# Nanobody recognition of an Entotheonella peptidase A2 domain

The target is a peptidase A2 domain-containing protein from Entotheonella, and the sequence shown may be a single domain of it.

Target sequence: MQTFEIDPSQEIPLVTSRIYGPRGTRRVQLVFDTGAGKTQFHTPVLESIGYSATQAIQMLSMSGPAGPIQEGYSIMLQQIRVLGKTFAEVEVGVFDFDSLSEDGIDGLLGFDLIREFHLEMNGPRGELIVY

Starting nanobody (VHH): QVQLVESGGGVVQTGDSLMLSCTVSGHKLEIASMGWFRQTPRKQREFVAAIFIRKDKTIYGNSVKGRFTVSRDNAKNMVYLRMNSLKPEDTAVYFCAVLLPNSESSPFGDDENYWGQGTQVTVSS

Modelled complex:
């Protein structure tokens, strides 16, 4: 059992992770988003550690209920460490998240990875508990 | 059902030009993003070129930039890849892909990639 803090005063729950690429590693701030089917990142974040469109596996699109459709691609991320667990060779989305980037948000932690955890969220205590 | 069929592959010599075509049936291309990928036996599938229609942007892989041109003809429902100055390292099976609405879409569903069967391009020295 490991407890992670989420700030209950924030409008968006954020999780810190570490991602690994051909040219290094980077700490990232991700929205904890069970409504996202795929974990995804802002394009410059992945480019900073050596990924690019030349490694695209497929084209992707993403839409929100009220937002414009975003187009991007997927890549095979070497590793991500998140919520105390390390995942290797994860297919992740790459999109231009300009407005989220202005708020210091690097991407979304999606259900593709979230479903791999036994989680308890205690909103009043600001706690995300992993069993 | 959506089907993609590539054509125009073959055996050519270094320095030659070749144009691949991809015929799309079962859906109109006017709002679809489309692209080309290639595969060799020893490597993962490599991105070649794509038109992202909503971004109004065309992206090329670094190894083909300046030599290859991707285009489309919406009236004919076709996607093309013009390949100039071909090199032996361009030898691969080339796949057309289009990004179309998911047939089982939900309010939060993403579009789906559809792939052709591939066409072989072999560039001899």
């Amino acid at each position: 059992m490991q407890t992670f803090e989420i700030d209950p005063s924030q409008e968006i729950p954020l999780v810190t992770s570490r991602i690994y690429g051909p040219r290094g590693t980077r700490r990232v701030q991700l929205v904890f988003d069970t409504g996202a089917g795929k974990t995804q990142f802002h394009t410059p974040v992945l480019e900073s550690i050596g990924y690019s469109a030349t490694q695209a596996i497929q084209m992707l699109s993403m839409s929100g209920p009220a937002g414009p459709i975003q187009e991007g691609y997927s890549i095979m991320l070497q590793q991500i460490r998140v919520l105390g667990k390390t995942f290797a060779e994860v297919e992740v989305g790459v999109f231009d998240f300009d407005s989220l980037s202005e708020d210091g948000i690097d991407g979304l932690l999606g259900f593709d990875l979230i479903r791999e955890f036994h989680l308890e969220m205690n909103g009043p205590r600001g706690e995300l508990i992993v069993y | 059902q959506v089907q993609l069929v590539e054509s125009g592959g073959g055996v050519v010599q270094t320095g030659d030009s070749l144009m691949l075509s991809c015929t799309v049936s079962g859906h109109k291309l006017e709002i679809a993003s489309m692209g080309w990928f290639r595969q060799t036996p020893r490597k993962q599938r490599e991105f070649v070129a794509a038109i992202f229609i909503r971004k109004d942007k065309t992206i090329y892989g670094n190894s083909v930039k300046g030599r290859f041109t991707v285009s489309r003809d919406n009236a004919k429902n076709m996607v093309y890849l013009r390949m100039n100055s071909l090199k032996p390292e361009d030898t691969a099976v080339y796949f057309c892909a289009v990004l179309l609405p998911n047939s089982e879409s939900s309010p939060f569903g993403d579009d789906e990639n559809y792939w052709g069967q591939g066409t072989q391009v072999t560039v001899s020295s």

The site centers on a target strand running through I57–S61 and a neighboring strand bearing E71 and G72. Initially, the binder's CDR3 and framework residues F37 and R45 meet the first strand, while CDR2 gathers around E71. Numbering is sequential along each chain and follows no antibody scheme.

All structures and binding effects described here are computed, not measured. Each round applies its swaps to the working design, the best so far, and is compared with it.

## The central strands and CDR1

Round 1. In the computational screen, R54→Y + N113→P is predicted to weaken binding greatly. Binder R54 lies against target I69 and E71, and the N113 side chain hydrogen-bonds to the target backbone at M59. Tyrosine removes a positive charge near a glutamate, and proline cannot donate a hydrogen bond. The variant has no reliable pose, and either swap could be responsible.

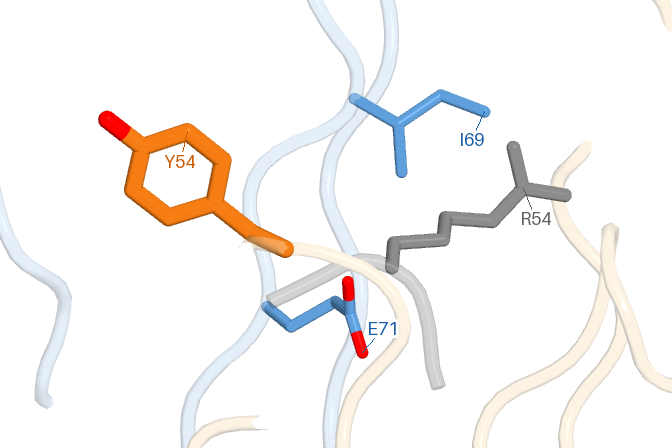
R54→Y beside target I69 and E71, with the old side chain gray, the new one orange and target residues blue. The close-ups each come from a single predicted structure, whose polar contacts are dashed; a bond that most other predictions lack is treated as absent in the text.

Round 2. Computationally, the binder carrying L99→K + D111→P compares very unfavorably with the working design. Binder L99 rests on target M59, L60 and S61, and D111 hydrogen-bonds to S61. Lysine brings charge to a largely nonpolar contact, while proline removes a polar partner and constrains the loop. Both are plausible liabilities, but no dependable complex emerges.

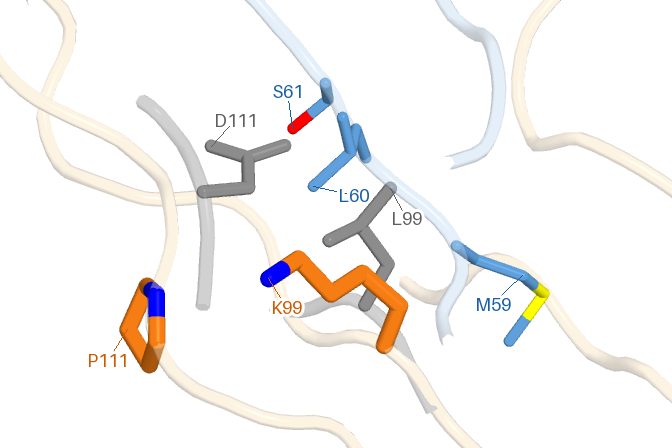
L99→K + D111→P near target M59, L60 and S61.

Round 3. In the K28→T variant, predicted recognition of the target is essentially unchanged. Neither side chain at this CDR1 position touches the target consistently, which probably explains the indifference. The starting sequence remains the working design.

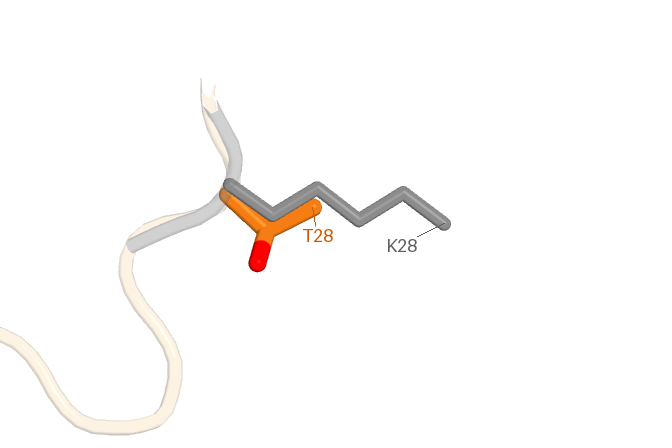
K28→T, with no target residue near enough to draw.

Round 4. When N113→K is introduced, modelled binding improves. The CDR3 asparagine's bond to the target M59 backbone gives way to a lysine bond to Q58, plausibly helped by the longer, flexible side chain. The pose also shifts: binder I59 gains packing on target Y73 and P101 on I69, while S33 loses its bond to target E71 and F37 its contact with I57. The benefit may therefore extend beyond one bond. K113 is carried forward.

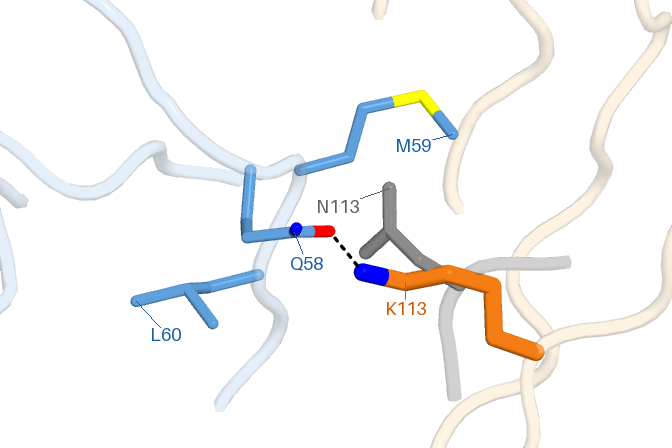
N113→K beside target Q58, M59 and L60.

## Loop residues around the strands

Round 5. The screen predicts that I53→L + F108→L weakens binding sharply. Binder I53 bonds to target E71 through its backbone, and binder F108 leans on target F111. Leucine preserves hydrophobicity at both positions but changes the branching at one and removes an aromatic ring at the other. Shape may matter here, although the variant yields no trustworthy pose to examine.

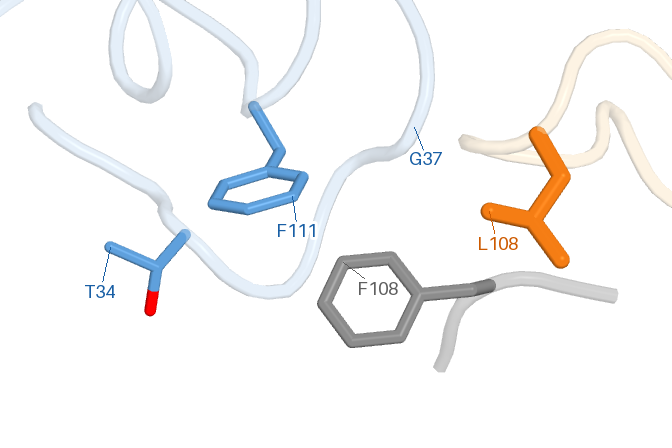
F108→L near target T34, G37 and F111, with the variant superimposed on the earlier design's pose.

Round 6. The binder carrying G35→Y + P101→T is computed to bind far less favorably than the working design. Binder G35 only grazes target M59, and P101 sits against target I69. A tyrosine may not fit where glycine leaves room, and threonine makes a nonpolar contact more polar. The complex cannot be placed with confidence, so the two effects remain unresolved.

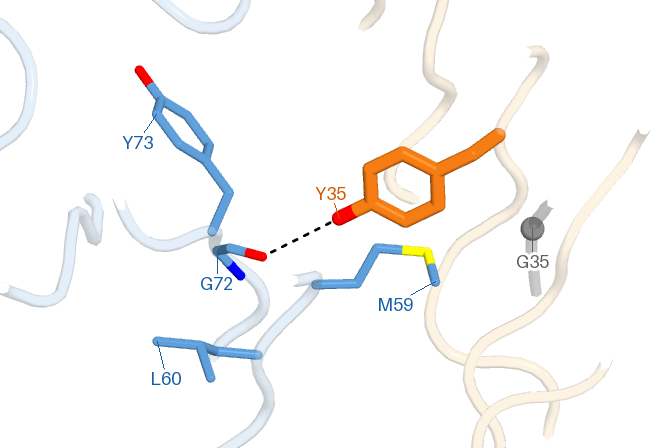
G35→Y near target M59, L60, G72 and Y73.

## CDR2 and the flank of CDR3

Round 7. In the F52→Y + K55→S + P107→R + D110→W variant, predicted recognition is better. Binder D110 has no stable contact, whereas W110 spreads across target K38, L60, M62, V92, G93 and F95, a mostly nonpolar patch suited to a large indole ring. Binder Y52 keeps the packing on target E71 and G72, leaves Y73, and adds a hydrogen bond to the G72 backbone. S55 gives up lysine's salt bridge to target D96 but bonds to E71 through both backbone and side chain. R107 has no lasting partner, replacing a proline that barely reaches target G35 and G37.

The pose moves as well. Binder D111 gains a backbone-to-backbone bond with target S61 and packing on M62, P101 moves from target I69 to S63, and R54 stops packing on E71. The tryptophan is an attractive explanation, but no swap is isolated. All four enter the working design.

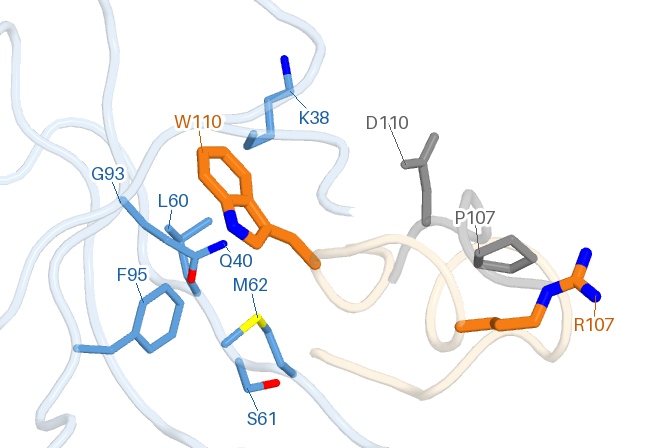
D110→W + P107→R near target K38, Q40, L60, S61, M62, G93 and F95, with the old binder superimposed on the new pose.

Round 8. When P101→A + G109→Q is introduced, binding is predicted to improve. Binder A101 meets target I69 where proline met S63, pairing a methyl group with a hydrophobic partner. Q109, like the glycine, only brushes the target around M62. Elsewhere, binder A32 gains target I69, F47 gains Q58, and binder I59 moves from target Y73 to M59, while R54 loses its backbone bond to E71. The gain may reflect this broader repacking. Both swaps are kept.

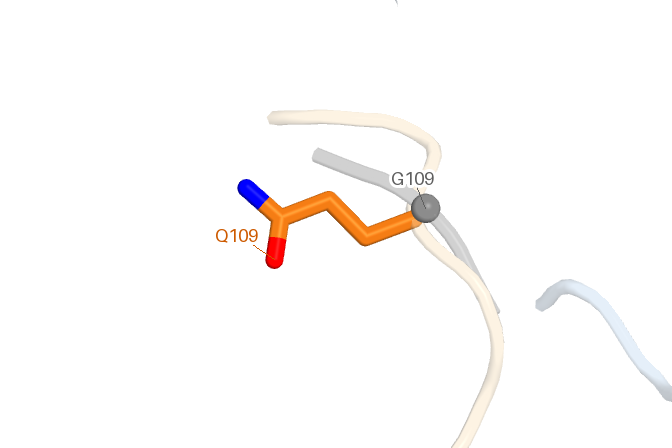
G109→Q, with no target residue near enough to draw.

## Contacts with target M59 and E71

Round 9. In the screen, L99→R is predicted to weaken binding severely. It replaces the binder's leucine against target M59, L60 and S61, and no credible pose remains. Together with the lysine in round 2, this single swap suggests that the position accommodates a compact hydrophobe much better than a long, charged side chain.

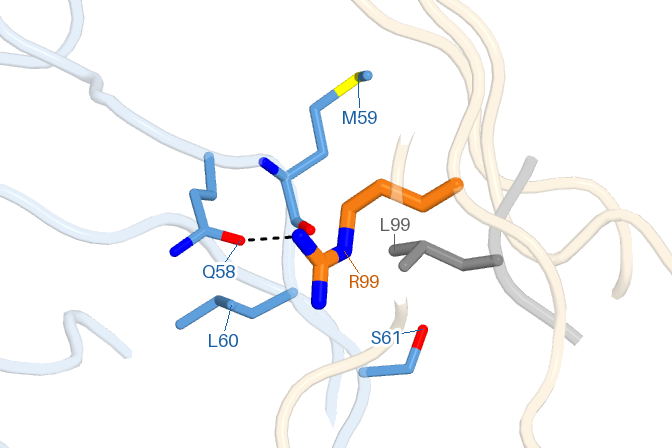
L99→R beside target Q58, M59, L60 and S61.

Round 10. Computationally, the binder carrying S55→D compares very poorly with the working design. Binder S55 hydrogen-bonds to target E71, whereas aspartate would set one carboxylate beside another. Repulsion is a reasonable inference, since both lysine and serine have supported this contact, but the variant has no well-defined pose.

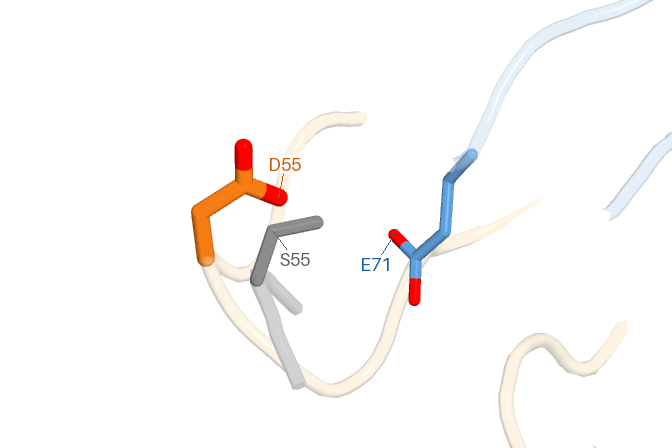
S55→D beside target E71.

Round 11. In the S55→T + N102→Y variant, modelled recognition is much poorer. Threonine retains the hydroxyl that binder S55 offers target E71 but adds a methyl group. Tyrosine adds bulk where binder N102 skims target S63 and G64. No reliable arrangement is found, and this round alone cannot separate the swaps.

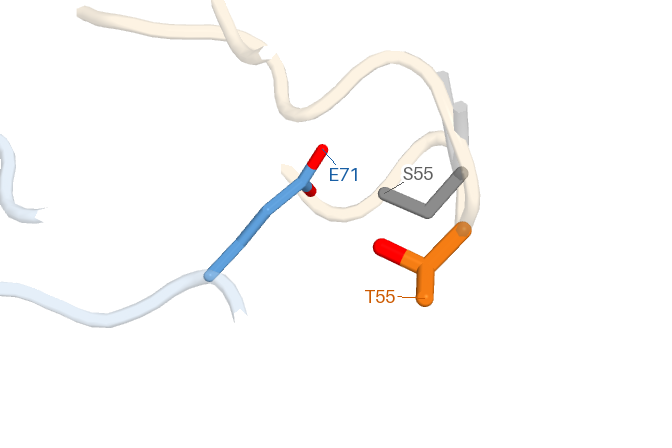
S55→T beside target E71.

Round 12. When Y52→T + S103→Y is introduced, predicted binding declines steeply. Binder Y52 covers target M59 and E71 and bonds to the G72 backbone, a span threonine probably cannot cover. Binder S103 lightly touches the target's S63–P65 loop, where a ring might crowd the interface. Without a dependable pose, both explanations are tentative.

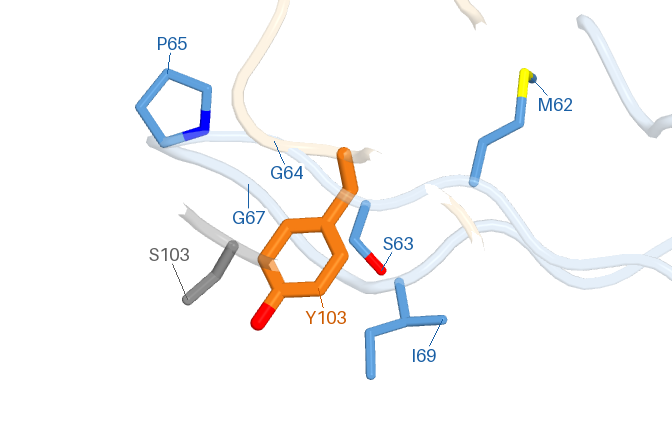
S103→Y near target M62, S63, G64, P65, G67 and I69, with the variant superimposed on the earlier design's pose.

Round 13. The screen predicts that S55→T alone weakens binding greatly. The pose is again uncertain, so this swap is sufficient to account for round 11, and the effect of N102→Y remains unknown. Size alone is an unlikely cause, because lysine occupied the position in earlier designs. Threonine's branch next to the backbone may instead disturb the CDR2 geometry needed to bond with target E71.

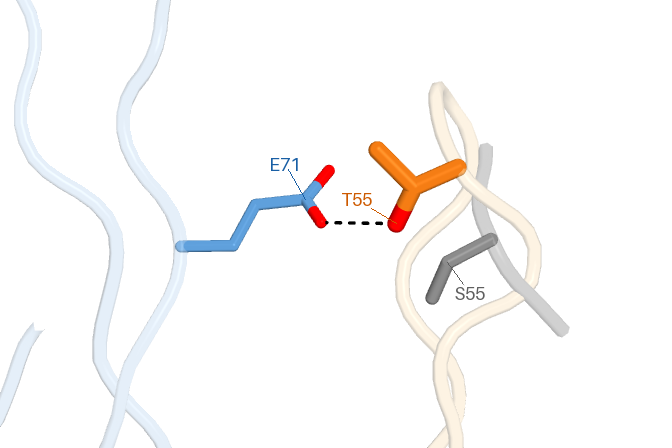
S55→T as a single swap, beside target E71.

## Across the binding loops

Round 14. The binder carrying E30→S + Y52→F + K57→R + D111→G is computed to bind far less favorably than the working design. Binder F52 still packs on target M59 and E71 but cannot hydrogen-bond to G72. G111 retains the backbone pairing with target S61 while losing aspartate's bonds to S61 and S63 and its packing on S61 and M62. Binder S30 loses a faint contact with target I69, and R57 only just reaches E71 and D96.

Binder A32, F37 and F47 also shed contacts, while R54, I59 and F108 gain some. The missing side-chain hydrogen bonds are a plausible cause of the decline, though no swap is tested alone.

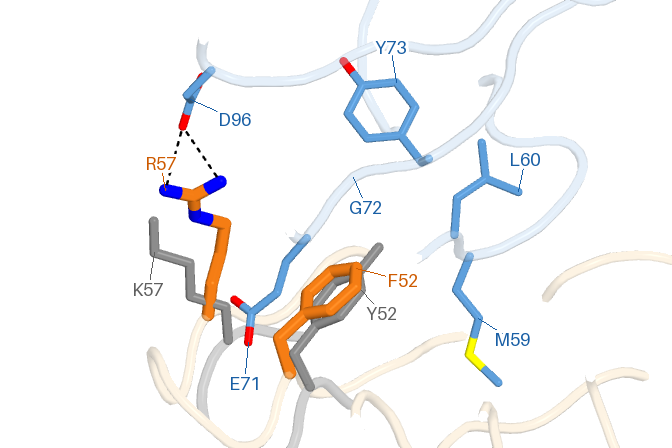
Y52→F + K57→R near target M59, L60, E71, G72, Y73 and D96.

Round 15. In the S55→R + S105→E + R107→F + W110→K variant, predicted recognition is far poorer. Lysine removes the binder's broad ring from the patch around target L60, M62 and F95 and puts a positive charge near target K38. Arginine replaces the serine bonded to target E71. Binder S105 and R107 make only glancing contact with the target's S63–P65 loop. No convincing pose results, and the loss cannot be assigned to one swap.

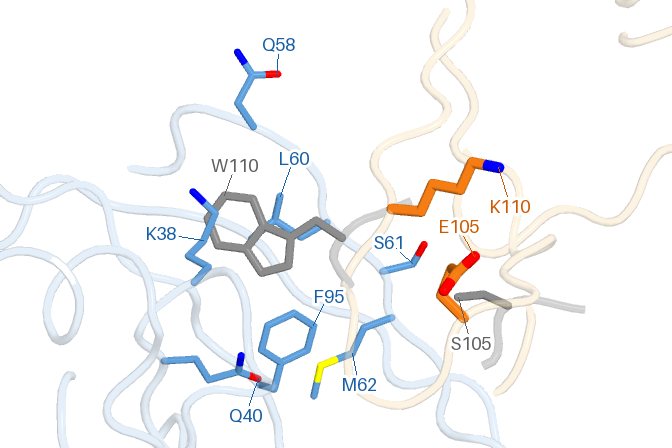
W110→K + S105→E near target K38, Q40, Q58, L60, S61, M62 and F95.

## The assembled interface

The best design is the one from round 8, carrying F52→Y + K55→S + P101→A + P107→R + G109→Q + D110→W + N113→K. It is predicted to bind far better than the starting nanobody, with a confidently modelled interface.

Final sequence: QVQLVESGGGVVQTGDSLMLSCTVSGHKLEIASMGWFRQTPRKQREFVAAIYIRSDKTIYGNSVKGRFTVSRDNAKNMVYLRMNSLKPEDTAVYFCAVLLANSESSRFQWDEKYWGQGTQVTVSS

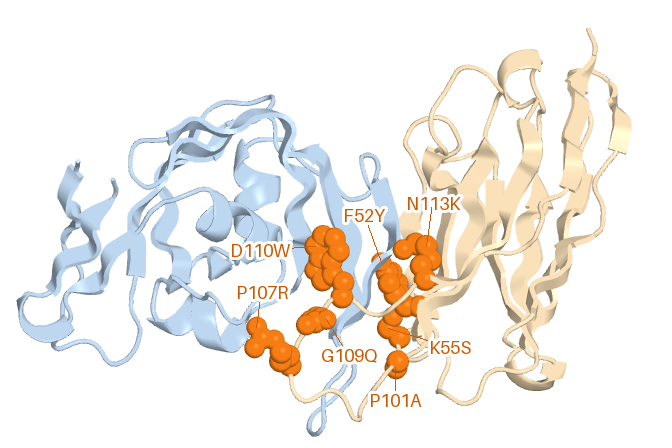
The final complex, with the target pale blue, the binder pale orange and side chains that differ from the start shown as orange spheres.

The predictions favor a binder that surrounds target M59 with nonpolar surface, supplied here by F37, F47, A50, Y52, I59 and L99. They also favor tryptophan at binder position 110, over the patch around target L60, M62 and F95, and alanine at 101, against target I69. Hydrogen bonds complete the fit: binder Y52 to the target G72 backbone, S55 to E71, D111 to S61 and S63, and K113 to Q58 and the M59 backbone.

Single swaps give the firmest guidance, favoring lysine over asparagine at binder position 113 and arguing against arginine at 99 and aspartate or threonine at 55. Combined swaps suggest, less certainly, avoiding proline at 111 or 113, bulk at 35, and loss of the aromatic rings at 52, 108 and 110.